Engineer: The target is a TNFR-Cys domain-containing protein from Percomorphaceae.

Target sequence: MMKPLYLAILLGVVGALANKGSRCLSGKFTSGGECCKQCQPGEGVIKECGVTQTVCAPCVDSETFSENFSHTERCQRCTQCTGLMRMETPCTDANDAICACNYGYYLNSLTQRCEHCTRCPEGHGMLMSCEMERDTVCEECTMDTYSDQESSREPCMPCSTCEESATVQECSPVSDTVCEGVYLMMHLFTES

Starting minibinder: MEKTEEEKEEEKRLIEKQRKPLEEIKNEFMEKNSDEELEREKERFNERADRMHDKGGMDGQVKYAGLADLIDEVLYEREQQ

Modelled complex:
Amino acid sequence: MMKPLYLAILLGVVGALANKGSRCLSGKFTSGGECCKQCQPGEGVIKECGVTQTVCAPCVDSETFSENFSHTERCQRCTQCTGLMRMETPCTDANDAICACNYGYYLNSLTQRCEHCTRCPEGHGMLMSCEMERDTVCEECTMDTYSDQESSREPCMPCSTCEESATVQECSPVSDTVCEGVYLMMHLFTES
Amino acid sequence: MEKTEEEKEEEKRLIEKQRKPLEEIKNEFMEKNSDEELEREKERFNERADRMHDKGGMDGQVKYAGLADLIDEVLYEREQQ
Repeated sequence: MMKPLYLAILLGVVGALANKGSRCLSGKFTSGGECCKQCQPGEGVIKECGVTQTVCAPCVDSETFSENFSHTERCQRCTQCTGLMRMETPCTDANDAICACNYGYYLNSLTQRCEHCTRCPEGHGMLMSCEMERDTVCEECTMDTYSDQESSREPCMPCSTCEESATVQECSPVSDTVCEGVYLMMHLFTES
Repeated sequence: MEKTEEEKEEEKRLIEKQRKPLEEIKNEFMEKNSDEELEREKERFNERADRMHDKGGMDGQVKYAGLADLIDEVLYEREQQ
């Protein structure tokens, strides 16, 4: 068994060596043997580690960024979202901008282009909405539903029922039910 | 609102009739959508099912409720991986 003093010294030396080895996260040392400093997210390297220590400087918010702890990464220009793209996530000093297609468009993964969200024709309604990377999914209106407009957002709507009047026109995939009293009232309002 | 036994039986028949198309849609959900996108679509399907129910449209209610349940199945299966 080692004396308490030897144990303390040995643990201190092992700890120092382990800390030096495991704590040098850059894996690089100055000419003088000092572990190279890493710039934190939001800062970039302006002078690389070598004879002297790494020198970091802040990135310019909304103009440049650096996302990683690194002893080599410089501030990089923010991505510009142009054309049919909008800024989904703004650029900060610590992260780049994320672009997405403008509203009404989606990113077609096969073409890598923003393409117009499909509008479902009359007699069809939106089953699944247009999302960032998926076009509208349309369905034929069946089984008590209809769609009387071209839309990328409107689902098949439930058919109305005529509870207190005769049915003038039955519901179809392209047109709602028309009830006797409602039809006359609508004509009166539109002609007035 | 509590369904009658007759309504429950009709619902079962409609679900079975649509089984094959739903499995094809399930596979597309698994391949093309994030969990967050699926949760949004589930809420939209539940809202549509409620709207159909309020208008007395049983076929539409069963369809949209079934699609919402299918999303839950997809999310559960992803959680087991």

Analyst: All structures and binding outcomes here are computed predictions, not measurements.

Engineer: The first mutant is E41F+K55M. Binder Glu41 rests on target Met128 and hydrogen-bonds to Ser129, close to Glu131; binder Lys55 lies against target Pro158. Should the pair go into affinity maturation?

Analyst: No, predicted binding falls sharply, so the start remains the incumbent. No reliable pose emerges. Phenylalanine may suit this partly polar site poorly, though either replacement could be responsible.

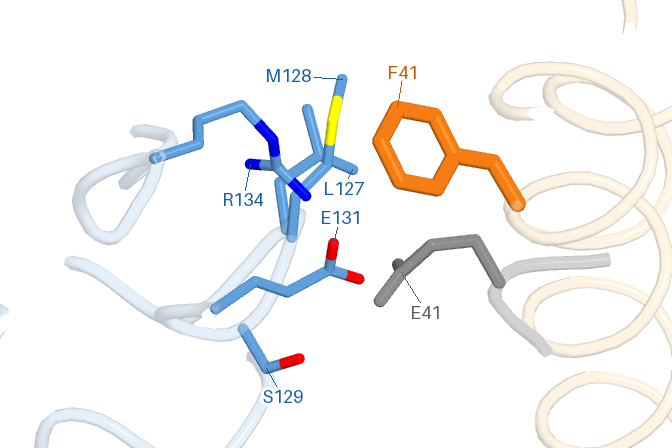
E41F near target Met128, Ser129 and Glu131, with the old side chain gray, the new one orange and target residues blue. Dashes in these pictures mark polar contacts in a single prediction; only those that persist from model to model count as bonds in the text.

Engineer: Binder Arg48 hydrogen-bonds to the target backbone at Met126 and Leu127 and touches Pro155. Should I expect R48K to boost binding?

Analyst: No, expect a steep decline, with the binder's placement uncertain. Lysine keeps the charge, so what matters is probably arginine's flat, branched tip, which can donate hydrogen bonds to neighbouring carbonyls.

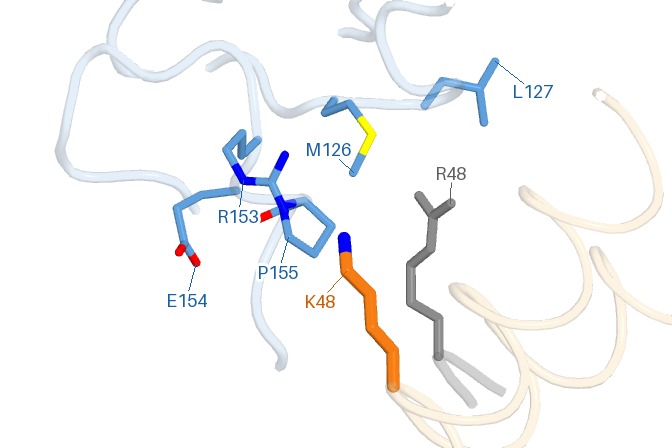
R48K overlaid on the incumbent's pose, beside target Met126, Leu127 and Pro155.

Engineer: Binder Arg51 grazes target Pro155, Met157 and Pro158, while binder Lys63 forms a salt bridge with target Glu139. Does R51E+K63M favour or disfavour complex formation?

Analyst: It is predicted to disfavour it strongly, leaving no dependable pose. Methionine cannot keep the salt bridge, and the charge reversal may also contribute.

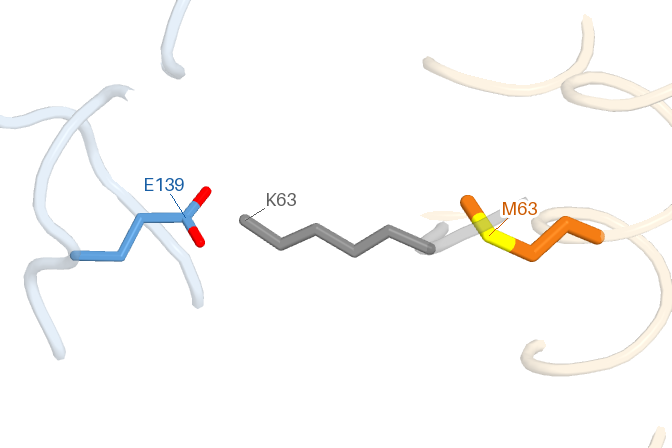
K63M overlaid on the incumbent's pose, beside target Glu139.

Engineer: R48K+R51E changes both binder arginines near target Pro155. Is it worth carrying forward?

Analyst: No, modelled binding is much weaker and the arrangement is unresolved. R48K is already damaging alone, so this says little about Glu51.

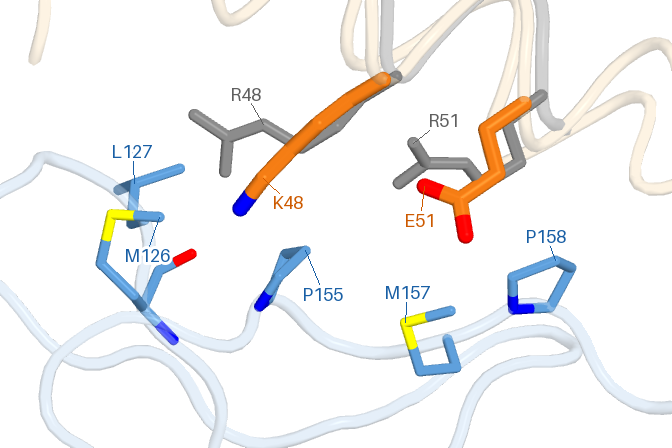
R48K+R51E overlaid on the incumbent's pose, with target Met126, Leu127, Pro155 and Pro158.

Engineer: Binder Gly60 has no lasting contact, and binder Tyr64 hydrogen-bonds to target Glu139. Should I expect a boost from G60K+Y64N?

Analyst: No, expect a large drop. Without a trustworthy pose, I can only suggest that asparagine falls short of Glu139, or that lysine crowds the interface.

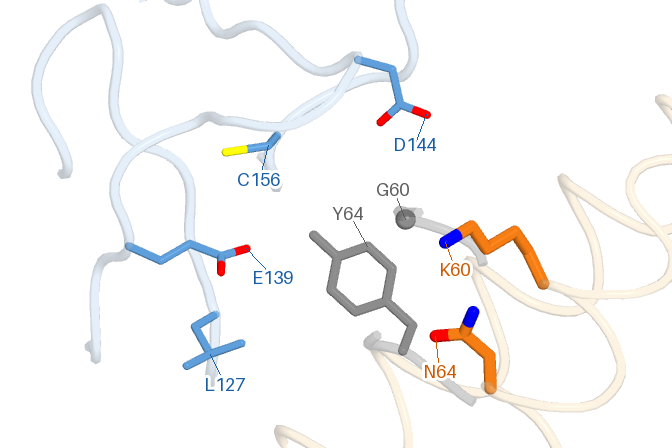
G60K+Y64N overlaid on the incumbent's pose, with target Glu139 and Asp144.

Engineer: Binder Glu37 and Glu41 both sit near the like-charged target Glu131. Is complex formation favoured by E37Q+E41Q?

Analyst: It is disfavoured in the prediction, with no settled pose. Any relief from repulsion seems insufficient; perhaps one of these acids is useful.

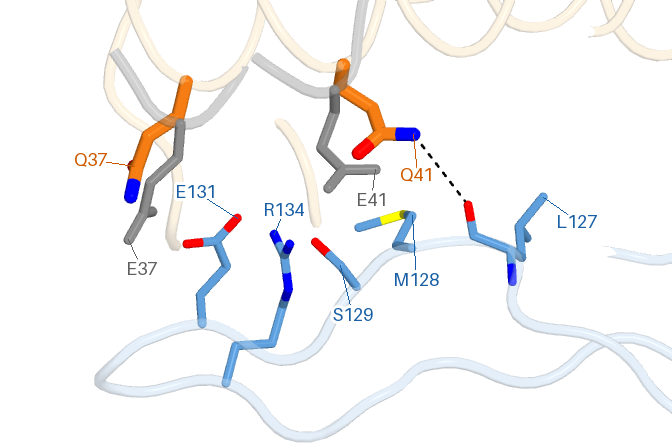
E37Q+E41Q near target Ser129, Glu131 and Arg134.

Engineer: Binder Gly57, in a loop, brushes target Asp144, and binder Asp59 leans on target Met143. Should G57D+D59E go into maturation?

Analyst: No, it is predicted to undermine binding. Its contacts are uncertain, but a new acid near Asp144 could be repelled.

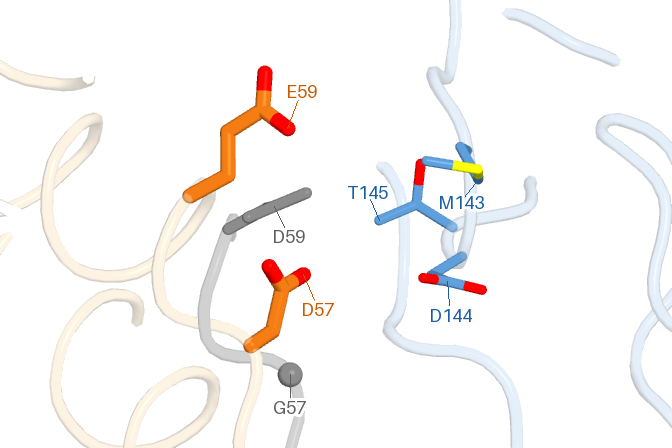
G57D+D59E near target Met143, Asp144 and Thr145.

Engineer: R51E+K55L replaces two positive binder residues beside target Pro158. Should I expect tighter binding?

Analyst: No, expect a decline. No clear pose explains it, though making an already acidic binder more negative may be unhelpful beside the target's acids.

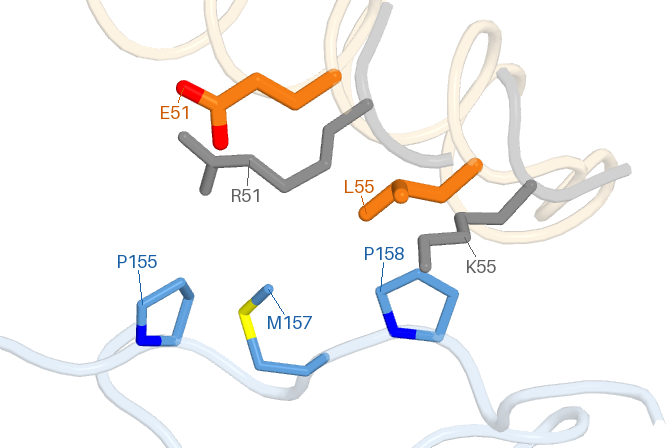
R51E+K55L near target Pro155, Met157 and Pro158.

Engineer: Binder Asn33 hydrogen-bonds to target Arg134, as binder Glu41 does to target Ser129. How does N33H+E41F affect complex formation?

Analyst: The model strongly disfavours it and cannot place the binder reliably. Both Phe41 mutants fare badly, which casts suspicion on that ring without isolating it.

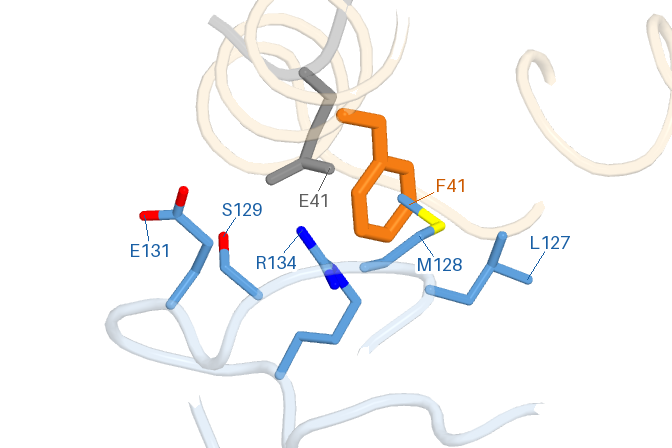
E41F overlaid on the incumbent's pose, with target Met128, Ser129 and Arg134.

Engineer: Binder Glu41 and Arg44 both hydrogen-bond to target Ser129, and Arg44 pairs with target Glu131. Should E41V+R44Y advance?

Analyst: No, computed binding is far poorer, with no convincing pose. Two more hydrophobic side chains may leave this polar patch unsatisfied.

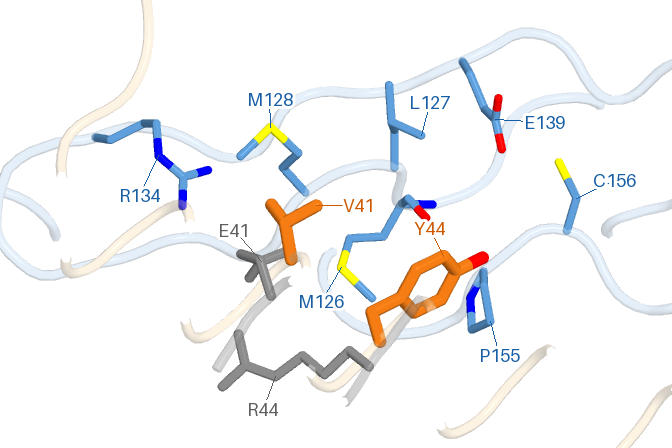
E41V+R44Y overlaid on the incumbent's pose, with target Met126, Met128 and Arg134.

Engineer: Binder Phe45 presses against target Leu127, which binder Leu67 just reaches. Is a boost likely from F45W+L67Q?

Analyst: No, expect a severe decline. The geometry is uncertain, but a larger ring or a polar neighbour could spoil the hydrophobic fit around Leu127.

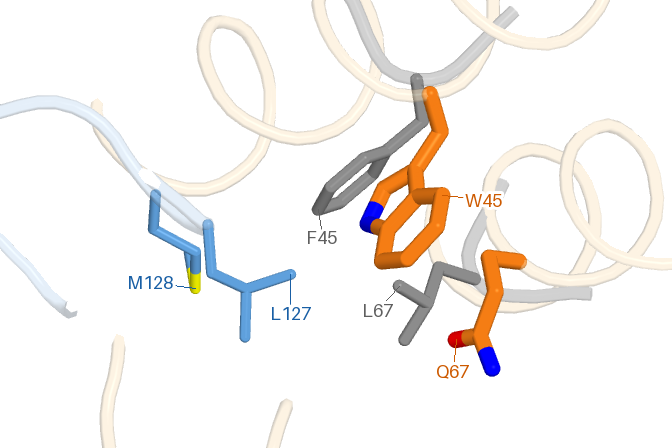
F45W+L67Q overlaid on the incumbent's pose, with target Leu127 and Met128.

Engineer: R44Q replaces the binder arginine that bonds to target Ser129 and Glu131. Is complex formation favoured or disfavoured?

Analyst: Favoured, by prediction, and this mutant becomes the incumbent. Gln44 only skims target Met126 and Ser129. Elsewhere, binder Phe29 gains packing against target Arg134 and Val137, and binder Glu37 hydrogen-bonds to the backbone of target Met132. A smaller polar residue may let that neighbouring patch settle, outweighing the lost salt bridge.

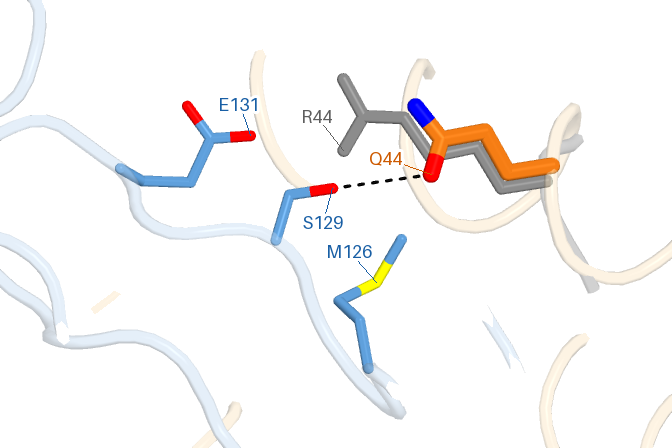
R44Q near target Met126, Ser129 and Glu131.

Engineer: In that incumbent, binder Lys32 touches target Arg134, while binder Lys12 has no consistent contact. Should K12R+K32N join R44Q?

Analyst: No, predicted binding weakens. Arg12 still has no steady partner, and Asn32 scarcely reaches Arg134. The contacts just gained by Phe29 and Glu37 disappear, suggesting that the long Lys32 side chain supports this patch.

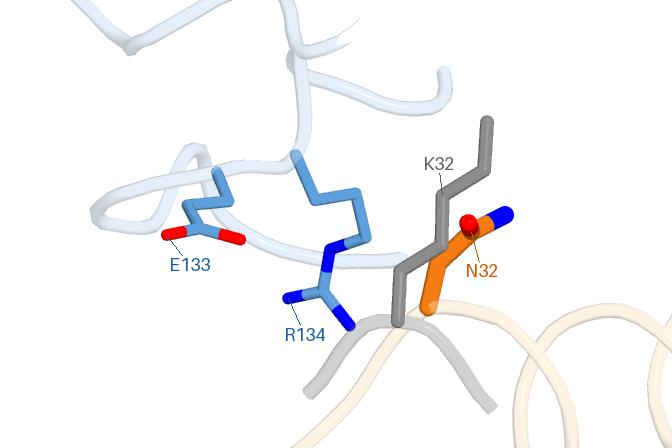
K32N near target Glu133 and Arg134.

Engineer: Binder Arg48 still holds the backbone of target Met126 and Leu127, and binder Leu67 lightly touches the latter. Should I expect R48L+L67Y to help?

Analyst: No, expect much weaker binding. Leu48 keeps packing against target Met126 and Pro155 but loses the hydrogen bonds, while Tyr67 only grazes Leu127. The binder shifts, gaining contacts that include a salt bridge from its Arg51 to target Glu154, but its Phe29 and Asn33 lose interactions with target Arg134. Together with R48K, this points to arginine's backbone bonds as an anchor.

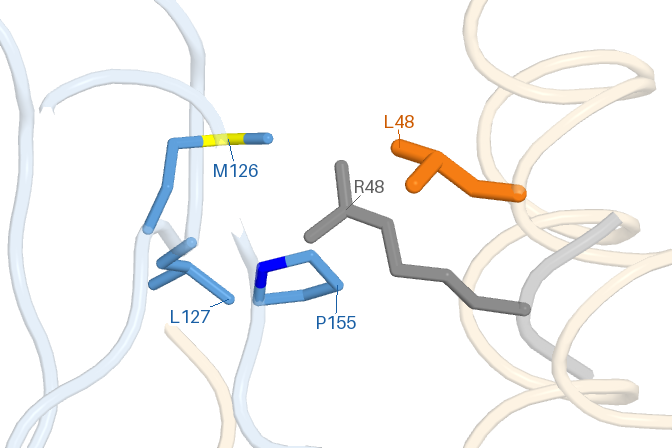
R48L near target Met126, Leu127 and Pro155.

Engineer: Binder Asn33 bonds to target Arg134; binder Glu37 lies against target Glu131 and bonds to the Met132 backbone. Does N33Q+E37N favour the complex?

Analyst: Yes, in the model, and both join R44Q in the incumbent. Gln33 only brushes Glu131 and Arg134, Asn37 stays against Glu131, and binder Phe29 loses its Arg134 contact. Both hydrogen bonds go, so the gain may come from removing charge repulsion, although neither replacement is tested alone.

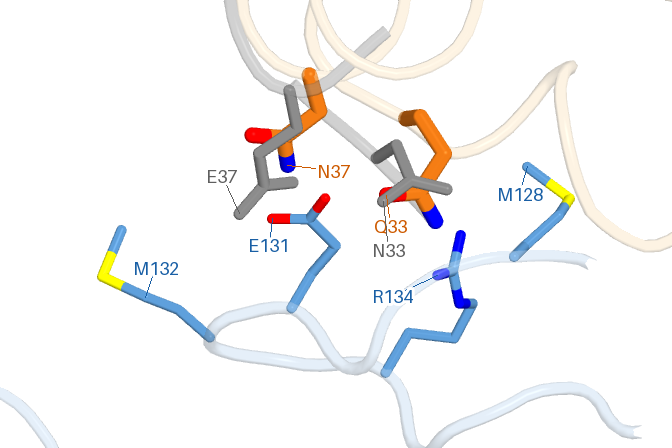
N33Q+E37N near target Glu131, Met132 and Arg134.

Engineer: Binder Glu41 touches target Met128 and the Ser129 backbone, still near Glu131; binder Gly57 now lacks a stable contact. Should E41D+G57N go into maturation?

Analyst: Yes, it is predicted to boost binding and becomes the incumbent. Asp41 forms a salt bridge with target Arg134, and Asn57 hydrogen-bonds to the target backbone at Met143 and Asp144. Binder Gln33 also bonds to Arg134, while binder Arg40 and Arg51 gain packing on target Glu131 and Pro158, respectively. The shorter acid seems to trade repulsion for attraction, and the neutral amide adds bonds without repelling Asp144. Either could drive the gain.

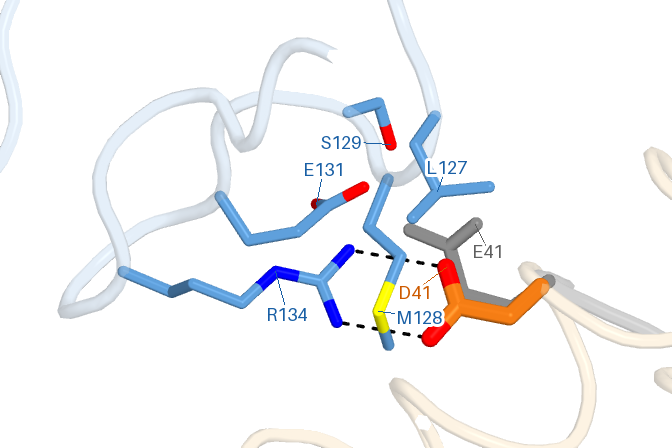
E41D near target Ser129, Glu131 and Arg134.

Engineer: Which design ranks best overall?

Analyst: N33Q+E37N+E41D+R44Q+G57N, predicted to bind far better than the start, with a confidently modelled interface.

Its sequence: MEKTEEEKEEEKRLIEKQRKPLEEIKNEFMEKQSDENLERDKEQFNERADRMHDKGNMDGQVKYAGLADLIDEVLYEREQQ

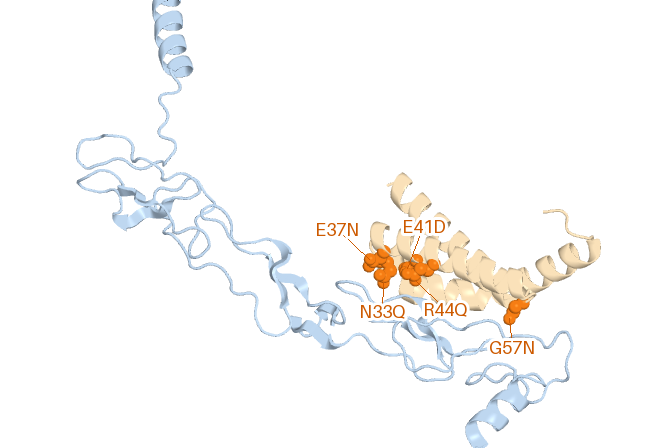
The final complex, with the target pale blue, the binder pale orange and side chains differing from the start as orange spheres.

Engineer: What does this target want from a binder?

Analyst: The predictions favour hydrophobic cover for its strands: binder Ile25 and Phe45 on target Leu127, and binder Phe29 on target Met128 and Val137. Binder Arg51, Met52 and Lys55 lay long side chains against target Pro158. Exposed target backbone suits hydrogen-bonding partners, namely binder Asn57 and, with the clearest evidence, Arg48.

They also favour matched polar groups: binder Asp41 and Gln33 for target Arg134, binder Arg40 and neutral Asn37 for target Glu131, and binder Lys63 and Tyr64 for target Glu139. At binder position 44, glutamine outranks arginine despite making weaker contact itself.

They argue against replacing Arg48, even with lysine. Paired replacements give more tentative warnings about the binder: avoid hydrophobic residues at 41, acids at 51 or 57, shortening Lys32, and disturbing Phe45, Lys63 or Tyr64.